The target surface that the binder covers is made largely of beta strands, with loops and a small stretch of helix alongside, and it mixes hydrophobic side chains with polar ones. The target is a DUF424 family protein from Methanosarcinaceae archaeon Am2, and the binder is a nanobody. All structures and outcomes here come from computer predictions assessed at the interface, and none is measured.

Target sequence: MYVKTYKSEKNFMVAVCDRDLIGQKLKNEKCEIHVSASFYQGNEADAETVTRLLMSATTANLIGKKSVSCAIDCELIDPDSVIYFGDIPHALYFTI

Starting nanobody: QVQLVESGGGLVQAGGSLRLSCAASGRTLSINAMGWFRQAQGKEREFVATILAFGDQAYYTNSVKGRFTISRDDATNTVYLQMNSLKPEDTAIYYCAAGNLHDLLSGKLKSGYAYWGQGTQVTVSS

The two are predicted to dock like this:
Amino acid sequence: MYVKTYKSEKNFMVAVCDRDLIGQKLKNEKCEIHVSASFYQGNEADAETVTRLLMSATTANLIGKKSVSCAIDCELIDPDSVIYFGDIPHALYFTI
Amino acid sequence: QVQLVESGGGLVQAGGSLRLSCAASGRTLSINAMGWFRQAQGKEREFVATILAFGDQAYYTNSVKGRFTISRDDATNTVYLQMNSLKPEDTAIYYCAAGNLHDLLSGKLKSGYAYWGQGTQVTVSS
Repeated sequence: MYVKTYKSEKNFMVAVCDRDLIGQKLKNEKCEIHVSASFYQGNEADAETVTRLLMSATTANLIGKKSVSCAIDCELIDPDSVIYFGDIPHALYFTI
Repeated sequence: QVQLVESGGGLVQAGGSLRLSCAASGRTLSINAMGWFRQAQGKEREFVATILAFGDQAYYTNSVKGRFTISRDDATNTVYLQMNSLKPEDTAIYYCAAGNLHDLLSGKLKSGYAYWGQGTQVTVSS
């Protein structure tokens, strides 16, 4: 997985992407998304590293089966809130 | 509060182009996306495009694929919609919106989490 972090004064956002999705354009019945390398392609990370970063994040943006599974497995994302582009899951997490 | 001011609408011939601008001001809390919706006469307001507050991640309704491009200038807190190859069916009032990406993509709005501009008219003549 690729993980890229974005830090500002009050926010720590974590972007997570399955490796094979970088550069792809994904679509569903409602919309299209570009899996941008500039947004998602950070450091390579395993599931343990990704989970640790997600638990500290104020927001997260995840795309791909492996990436979204990390957030579901640590109970940050309800599976029913996942948006799909074909078989590819996409999920967002926020803390208020 | 967030205030959104649209500009760039007008009358254009089919095949032409327009660039819409949305300048955001005020304090932005719990907002992760800005985007555009449109409402044709007699129709419901529909999603057009949205861009995340972080980076360049963008989402488009399928009917504008390849013709419209959304972008953001963080220095001016401005979001743009470049509309190319315009068709008469693109005629609508275009509204800038700010809020939660999930709400923007669904076209459904929750009170207190979505901000709207007053709209700008785009008319595409045949």

Numbering is sequential along each chain and follows no antibody scheme. Each mutant is made from the working design, the best so far, and compared with it. The starting nanobody has no reliably predicted placement on the target, so its contacts are unknown.

## Mutant 1

Q: What does Q to F at position 57, in the binder's CDR2 loop, do?

A: The mutant is predicted to bind more weakly. An aromatic ring replaces a polar amide, but the placement stays uncertain, so no contact explains the result.

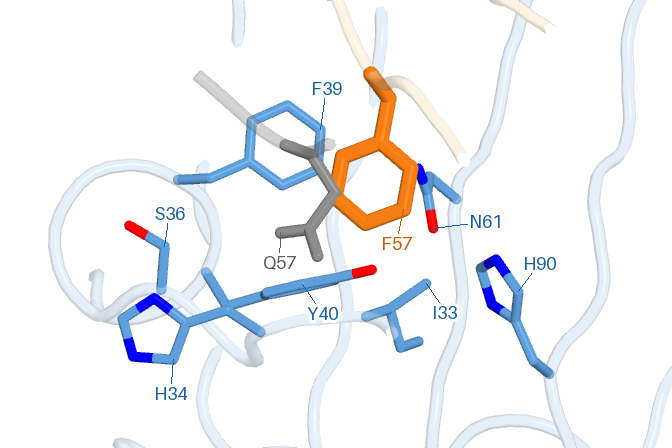
Q to F at position 57 near target I33, F39, Y40 and H90, with the old side chain gray, the new one orange and target residues blue. The close-ups each come from a single predicted structure, whose polar contacts are dashed; the text follows the consensus of the predictions, so the two can differ.

## Mutant 2

Q: What about F to L at position 54 with Y to K at position 59, both in CDR2?

A: The calculation disfavors the pair. Two aromatic rings go and a positive charge arrives, but without a trustworthy pose the effects cannot be told apart.

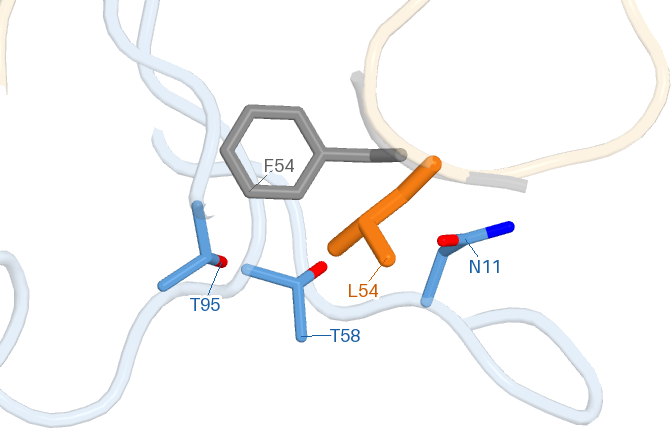
F to L at position 54, with the old binder laid onto the new pose, near target N11, T58 and T95.

## Mutant 3

Q: How does L to R at position 52, also in CDR2, fare?

A: It is predicted to bind worse. The long, charged side chain brings no dependable docking, and the cause is unclear.

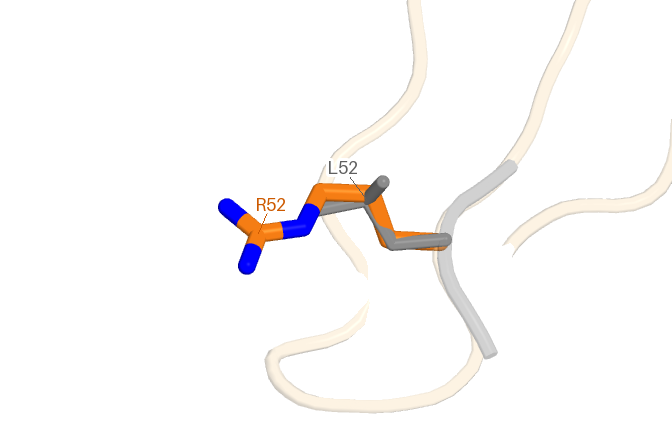
L to R at position 52, with the old binder laid onto the new pose and no target residue close enough to draw.

## Mutant 4

Q: What if Q to F at position 57 comes with N to R at position 100, in CDR3?

A: Weaker binding is predicted, as for the phenylalanine alone. The pose remains unsettled, so the arginine's own part is unknown.

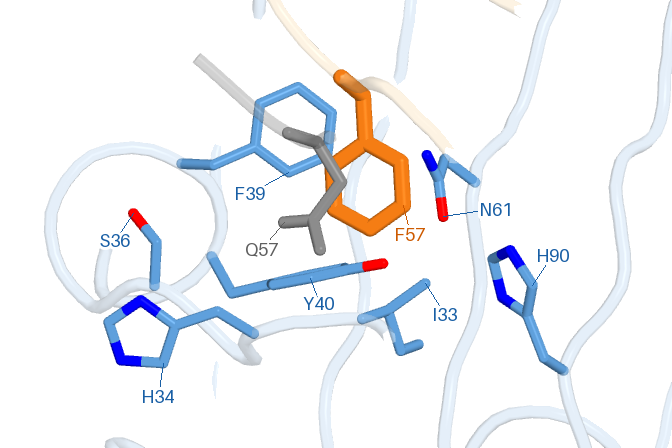
Q to F at position 57 near target I33, F39, Y40 and H90.

## Mutant 5

Q: What follows from A to W at position 58, in CDR2, with N to D at position 100?

A: This pair is disfavored by the calculation. It adds a bulky ring and a negative charge, with no reliable contacts to show which matters.

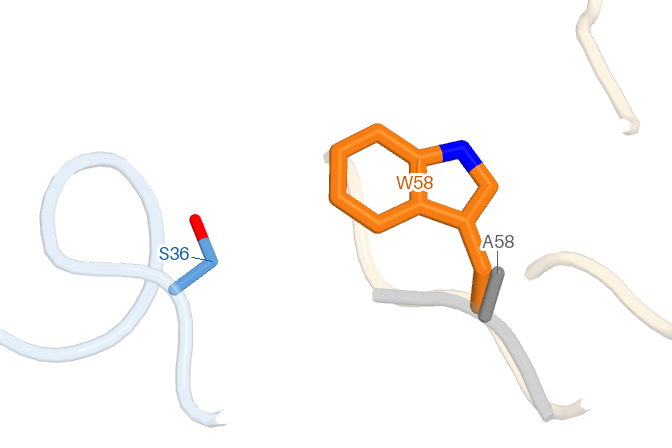
A to W at position 58 near target S36.

## Mutant 6

Q: What comes of F to I at position 54, in CDR2, with K to F at position 108, in CDR3?

A: The mutant is predicted to bind more tightly, and both changes enter the working design. The binder now has a credible pose, with its I54 against target Y6, N11 and M13 on the strands, and its F108 against target C31 and I83. Hydrophobic packing from two loops may anchor it, though neither change can be credited alone.

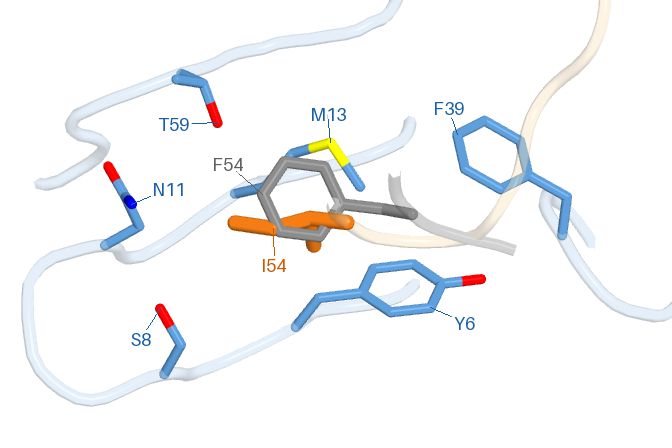
F to I at position 54 near target Y6, N11 and M13.

## Mutant 7

Q: Binder G55 only grazes target Y6, M13 and F39. What does G to S at position 55 do?

A: The calculation disfavors it, and the pose becomes uncertain. The loop may need glycine's backbone freedom here, or may lack room for a side chain.

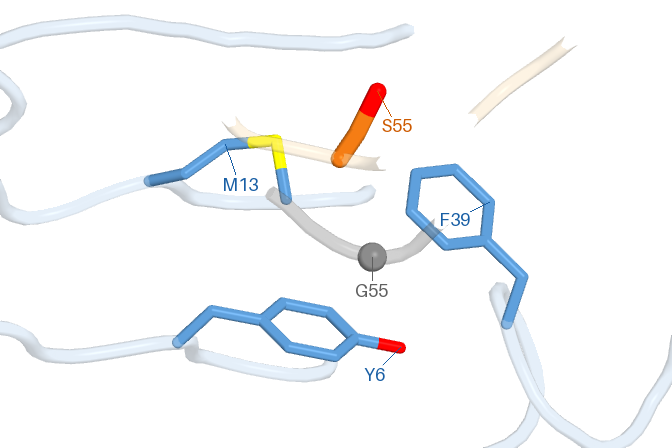
G to S at position 55 near target Y6, M13 and F39.

## Mutant 8

Q: Binder A58 makes faint contact with target E32 and I33. How does A to Y at position 58 fare?

A: It is predicted to bind worse, with no dependable placement. Tryptophan here was also part of a disfavored mutant, so large rings may fit poorly.

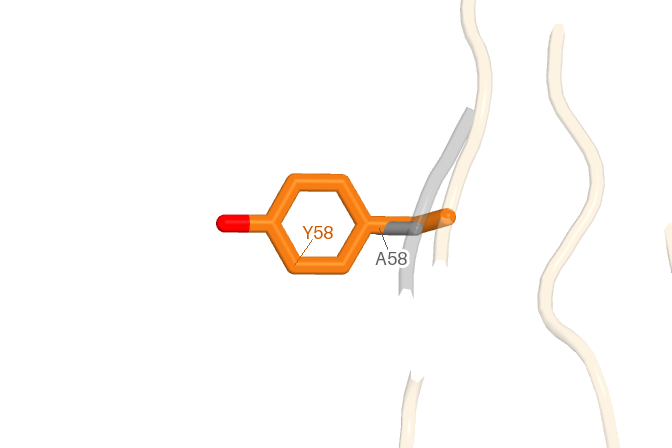
A to Y at position 58, with no target residue close enough to draw.

## Mutant 9

Q: In CDR3, H102 rests on target I96 and D103 brushes target F94. What about H to L at position 102 with D to S at position 103?

A: Together they are predicted to bind more weakly. The docking turns unreliable. Either original residue might help shape the loop, but the pair leaves this open.

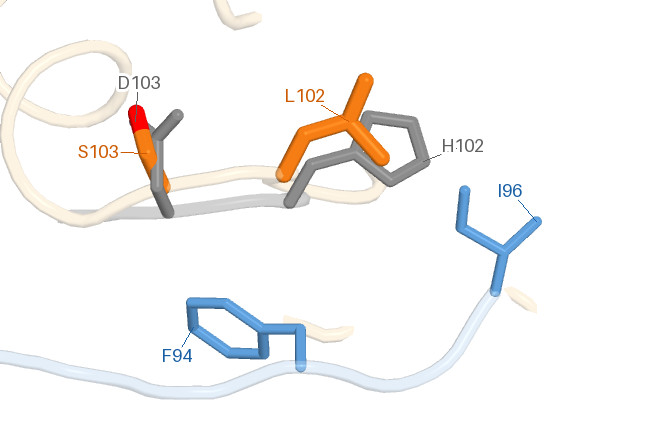
H to L at position 102 and D to S at position 103 near target F94 and I96.

## Mutant 10

Q: Binder L104, in CDR3, sits against target I83, H90 and L92. What does L to Y at position 104 do?

A: Predicted binding is far worse, and no firm pose survives. Tyrosine's rigid ring and polar hydroxyl probably suit this mostly hydrophobic strand patch less well than leucine does.

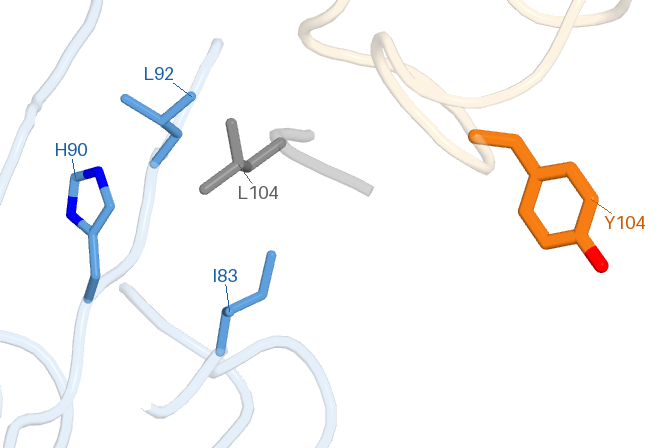
L to Y at position 104, with the mutant laid onto the earlier design's pose, near target I83, H90 and L92.

## Mutant 11

Q: With that leucine still on target I83, H90 and L92, what about L to F at position 104?

A: The calculation disfavors it, though less severely than tyrosine. The placement is again doubtful. Since phenylalanine has no hydroxyl, the ring's size or shape seems to be a problem in itself.

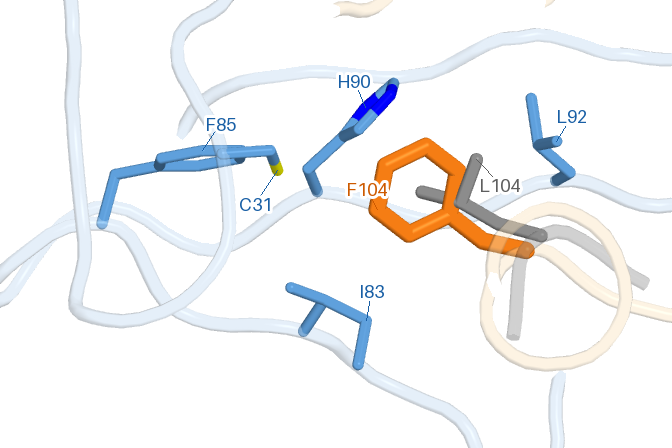
L to F at position 104 near target I83, H90 and L92.

## Mutant 12

Q: Binder Q57 leans on target F39, and binder L105, in CDR3, on target I83. What follows from Q to I at position 57 with L to V at position 105?

A: The mutant is predicted to bind more weakly and cannot be placed with confidence. Both new side chains are shorter and branch near the backbone, so either might fall short of its partner.

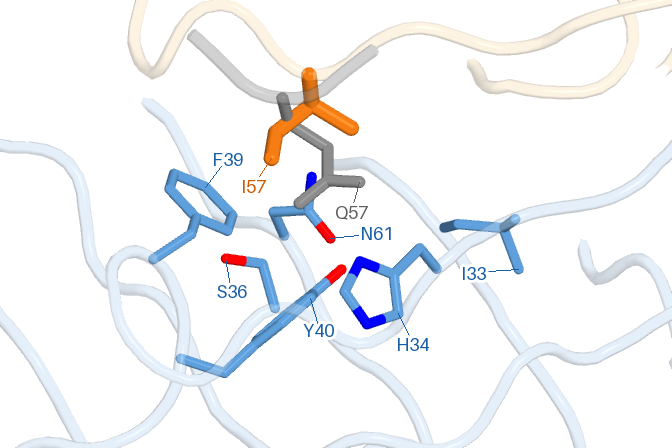
Q to I at position 57 near target I33, F39 and Y40.

## Mutant 13

Q: With binder Q57 resting on target F39, what does Q to F at position 57 do by itself in this working design?

A: It is predicted to bind better and is carried forward. F57 nestles among target I33, H90 and the helix residues F39 and Y40, a largely aromatic site that plausibly suits a ring. Elsewhere, binder L105 gains contact with target K30, and binder H102 leaves target I96.

The same change was disfavored in the starting nanobody. It seems to pay off only once the changes at positions 54 and 108 have settled the pose.

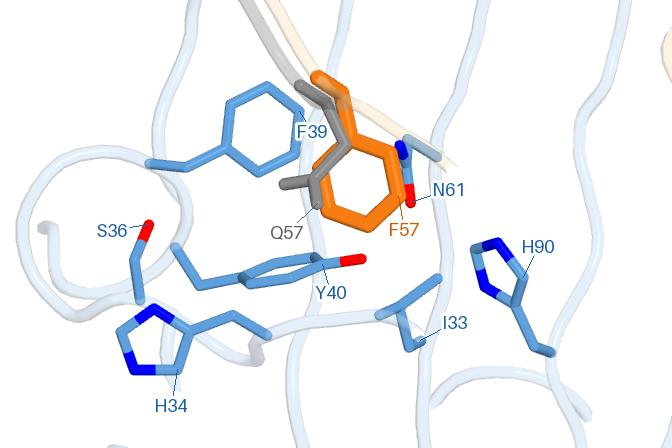
Q to F at position 57 near target I33, F39, Y40 and H90.

## Mutant 14

Q: Binder F57 lies among target I33, F39, Y40 and H90, while binder A58 skims target E32 and I33. What about F to V at position 57 with A to V at position 58?

A: Much weaker binding is predicted, and the pose is no longer reliable. Valine is probably too small to replace the ring, though the change at position 58 may share the blame.

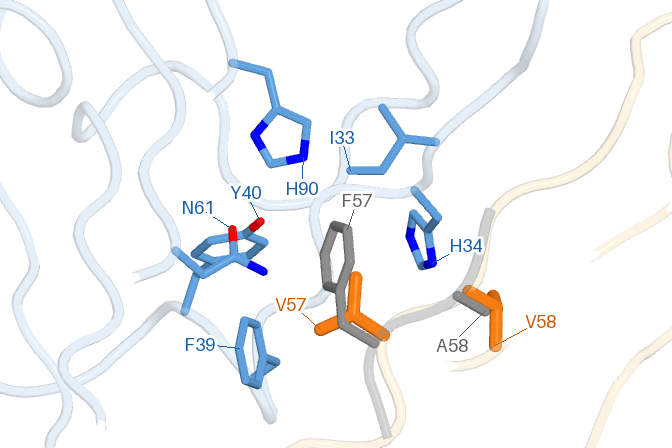
F to V at position 57 and A to V at position 58 near target I33, F39, Y40 and H90.

## Mutant 15

Q: Binder L101, in CDR3, lies against target F94. How does L to N at position 101 fare?

A: It is strongly disfavored by the calculation. N101 hardly reaches target F94, and binder L105 loses its contact with target K30. A polar amide is likely a poor substitute for leucine against an aromatic ring.

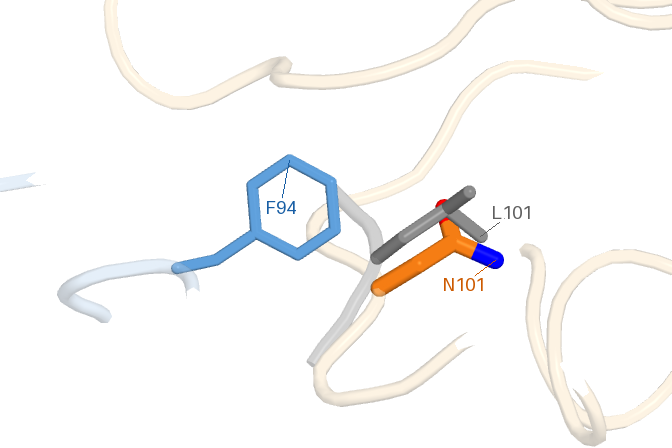
L to N at position 101 near target F94.

## Mutant 16

Q: Binder L105 contacts target K30 and I83. What does L to K at position 105 do?

A: Predicted binding is about the same, and the working design keeps leucine. K105 still lies against target I83 and trades the contact with target K30 for a hydrogen bond to the backbone of target D80. Lysine's carbon chain may stand in for leucine while its tip finds a polar partner.

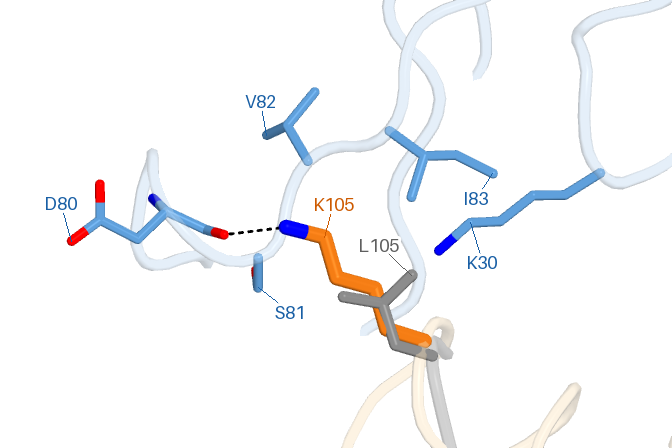
L to K at position 105 near target K30, D80 and I83.

## Mutant 17

Q: With binder F57 set among target I33, F39, Y40 and H90, what comes of F to M at position 57?

A: The mutant is predicted to bind far more weakly, with no secure placement. Methionine is hydrophobic but flexible, which suggests that this site needs a flat ring and that greasiness alone is not enough.

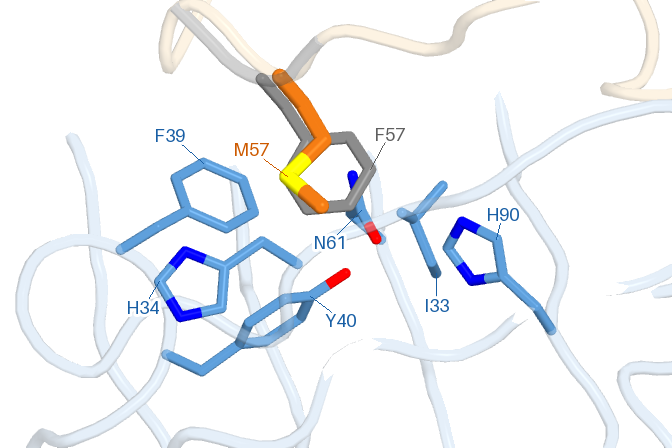
F to M at position 57 near target I33, F39, Y40 and H90.

## Mutant 18

Q: Binder D56, in CDR2, has no lasting contact with the target. What does D to G at position 56 do?

A: It is predicted to bind far more tightly and joins the working design. G56 has no lasting contact either, so contacts do not explain the gain. Glycine may let the loop seat I54 and F57 more easily, or losing the negative charge may help.

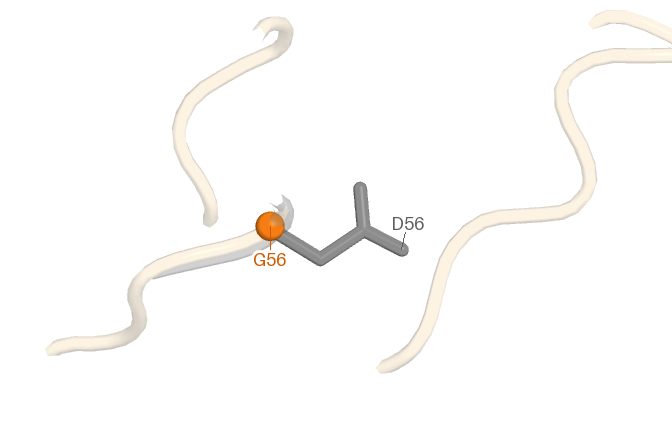
D to G at position 56, with no target residue close enough to draw.

## Mutant 19

Q: Binder L101 still rests on target F94. What does L to N at position 101 do now that G56 is in place?

A: Once more it is predicted to bind much worse. N101 only brushes target F94, and although binder L104 picks up contact with target H90, this does not appear to compensate. The preference for leucine holds in both backgrounds.

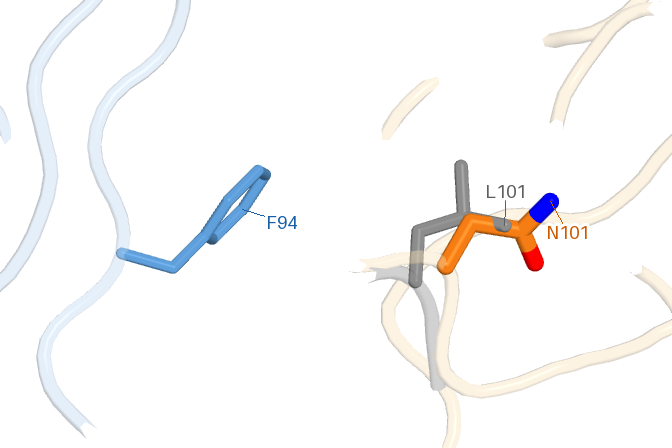
L to N at position 101 near target F94.

## What the target wants

The best design overall is mutant 18, which has a confident modelled interface and is predicted to bind far better than the start. It carries F to I at position 54, D to G at position 56, Q to F at position 57 and K to F at position 108.

Final nanobody: QVQLVESGGGLVQAGGSLRLSCAASGRTLSINAMGWFRQAQGKEREFVATILAIGGFAYYTNSVKGRFTISRDDATNTVYLQMNSLKPEDTAIYYCAAGNLHDLLSGFLKSGYAYWGQGTQVTVSS

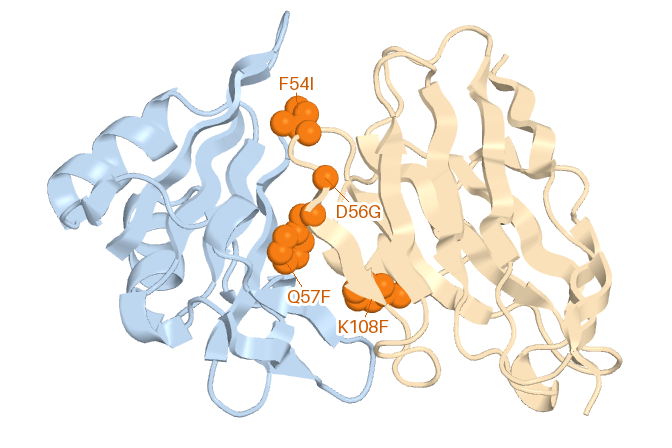
The whole final complex, with the target pale blue, the binder pale orange and the side chains that differ from the start as orange spheres.

The predictions favor hydrophobic packing from both CDR2 and CDR3. The clearest preferences are phenylalanine at binder position 57, among target I33, F39, Y40 and H90, leucine at 101 on target F94, and leucine at 104 on target I83 and L92. Binder I54, on target Y6, N11 and M13, and binder F108, on target K30 and C31, are favored as a pair. Position 105, over target I83, accepts leucine or lysine. Within CDR2, the calculation favors glycine at 55 and 56 and the small alanine at 58.

Other modelled contacts complete the interface, though their individual worth is untested. Binder L52 lies on target L92, and binder Y59 packs against target I33 and H90, hydrogen bonding to the latter. In the framework, Y60 forms a backbone-to-backbone hydrogen bond with target E32, while N62 touches target K27 and hydrogen bonds to the backbone of target N28.

The predictions argue against giving up the ring at binder position 57, placing rings at 58 or 104, adding serine at 55, keeping aspartate at 56, or putting a polar amide at 101.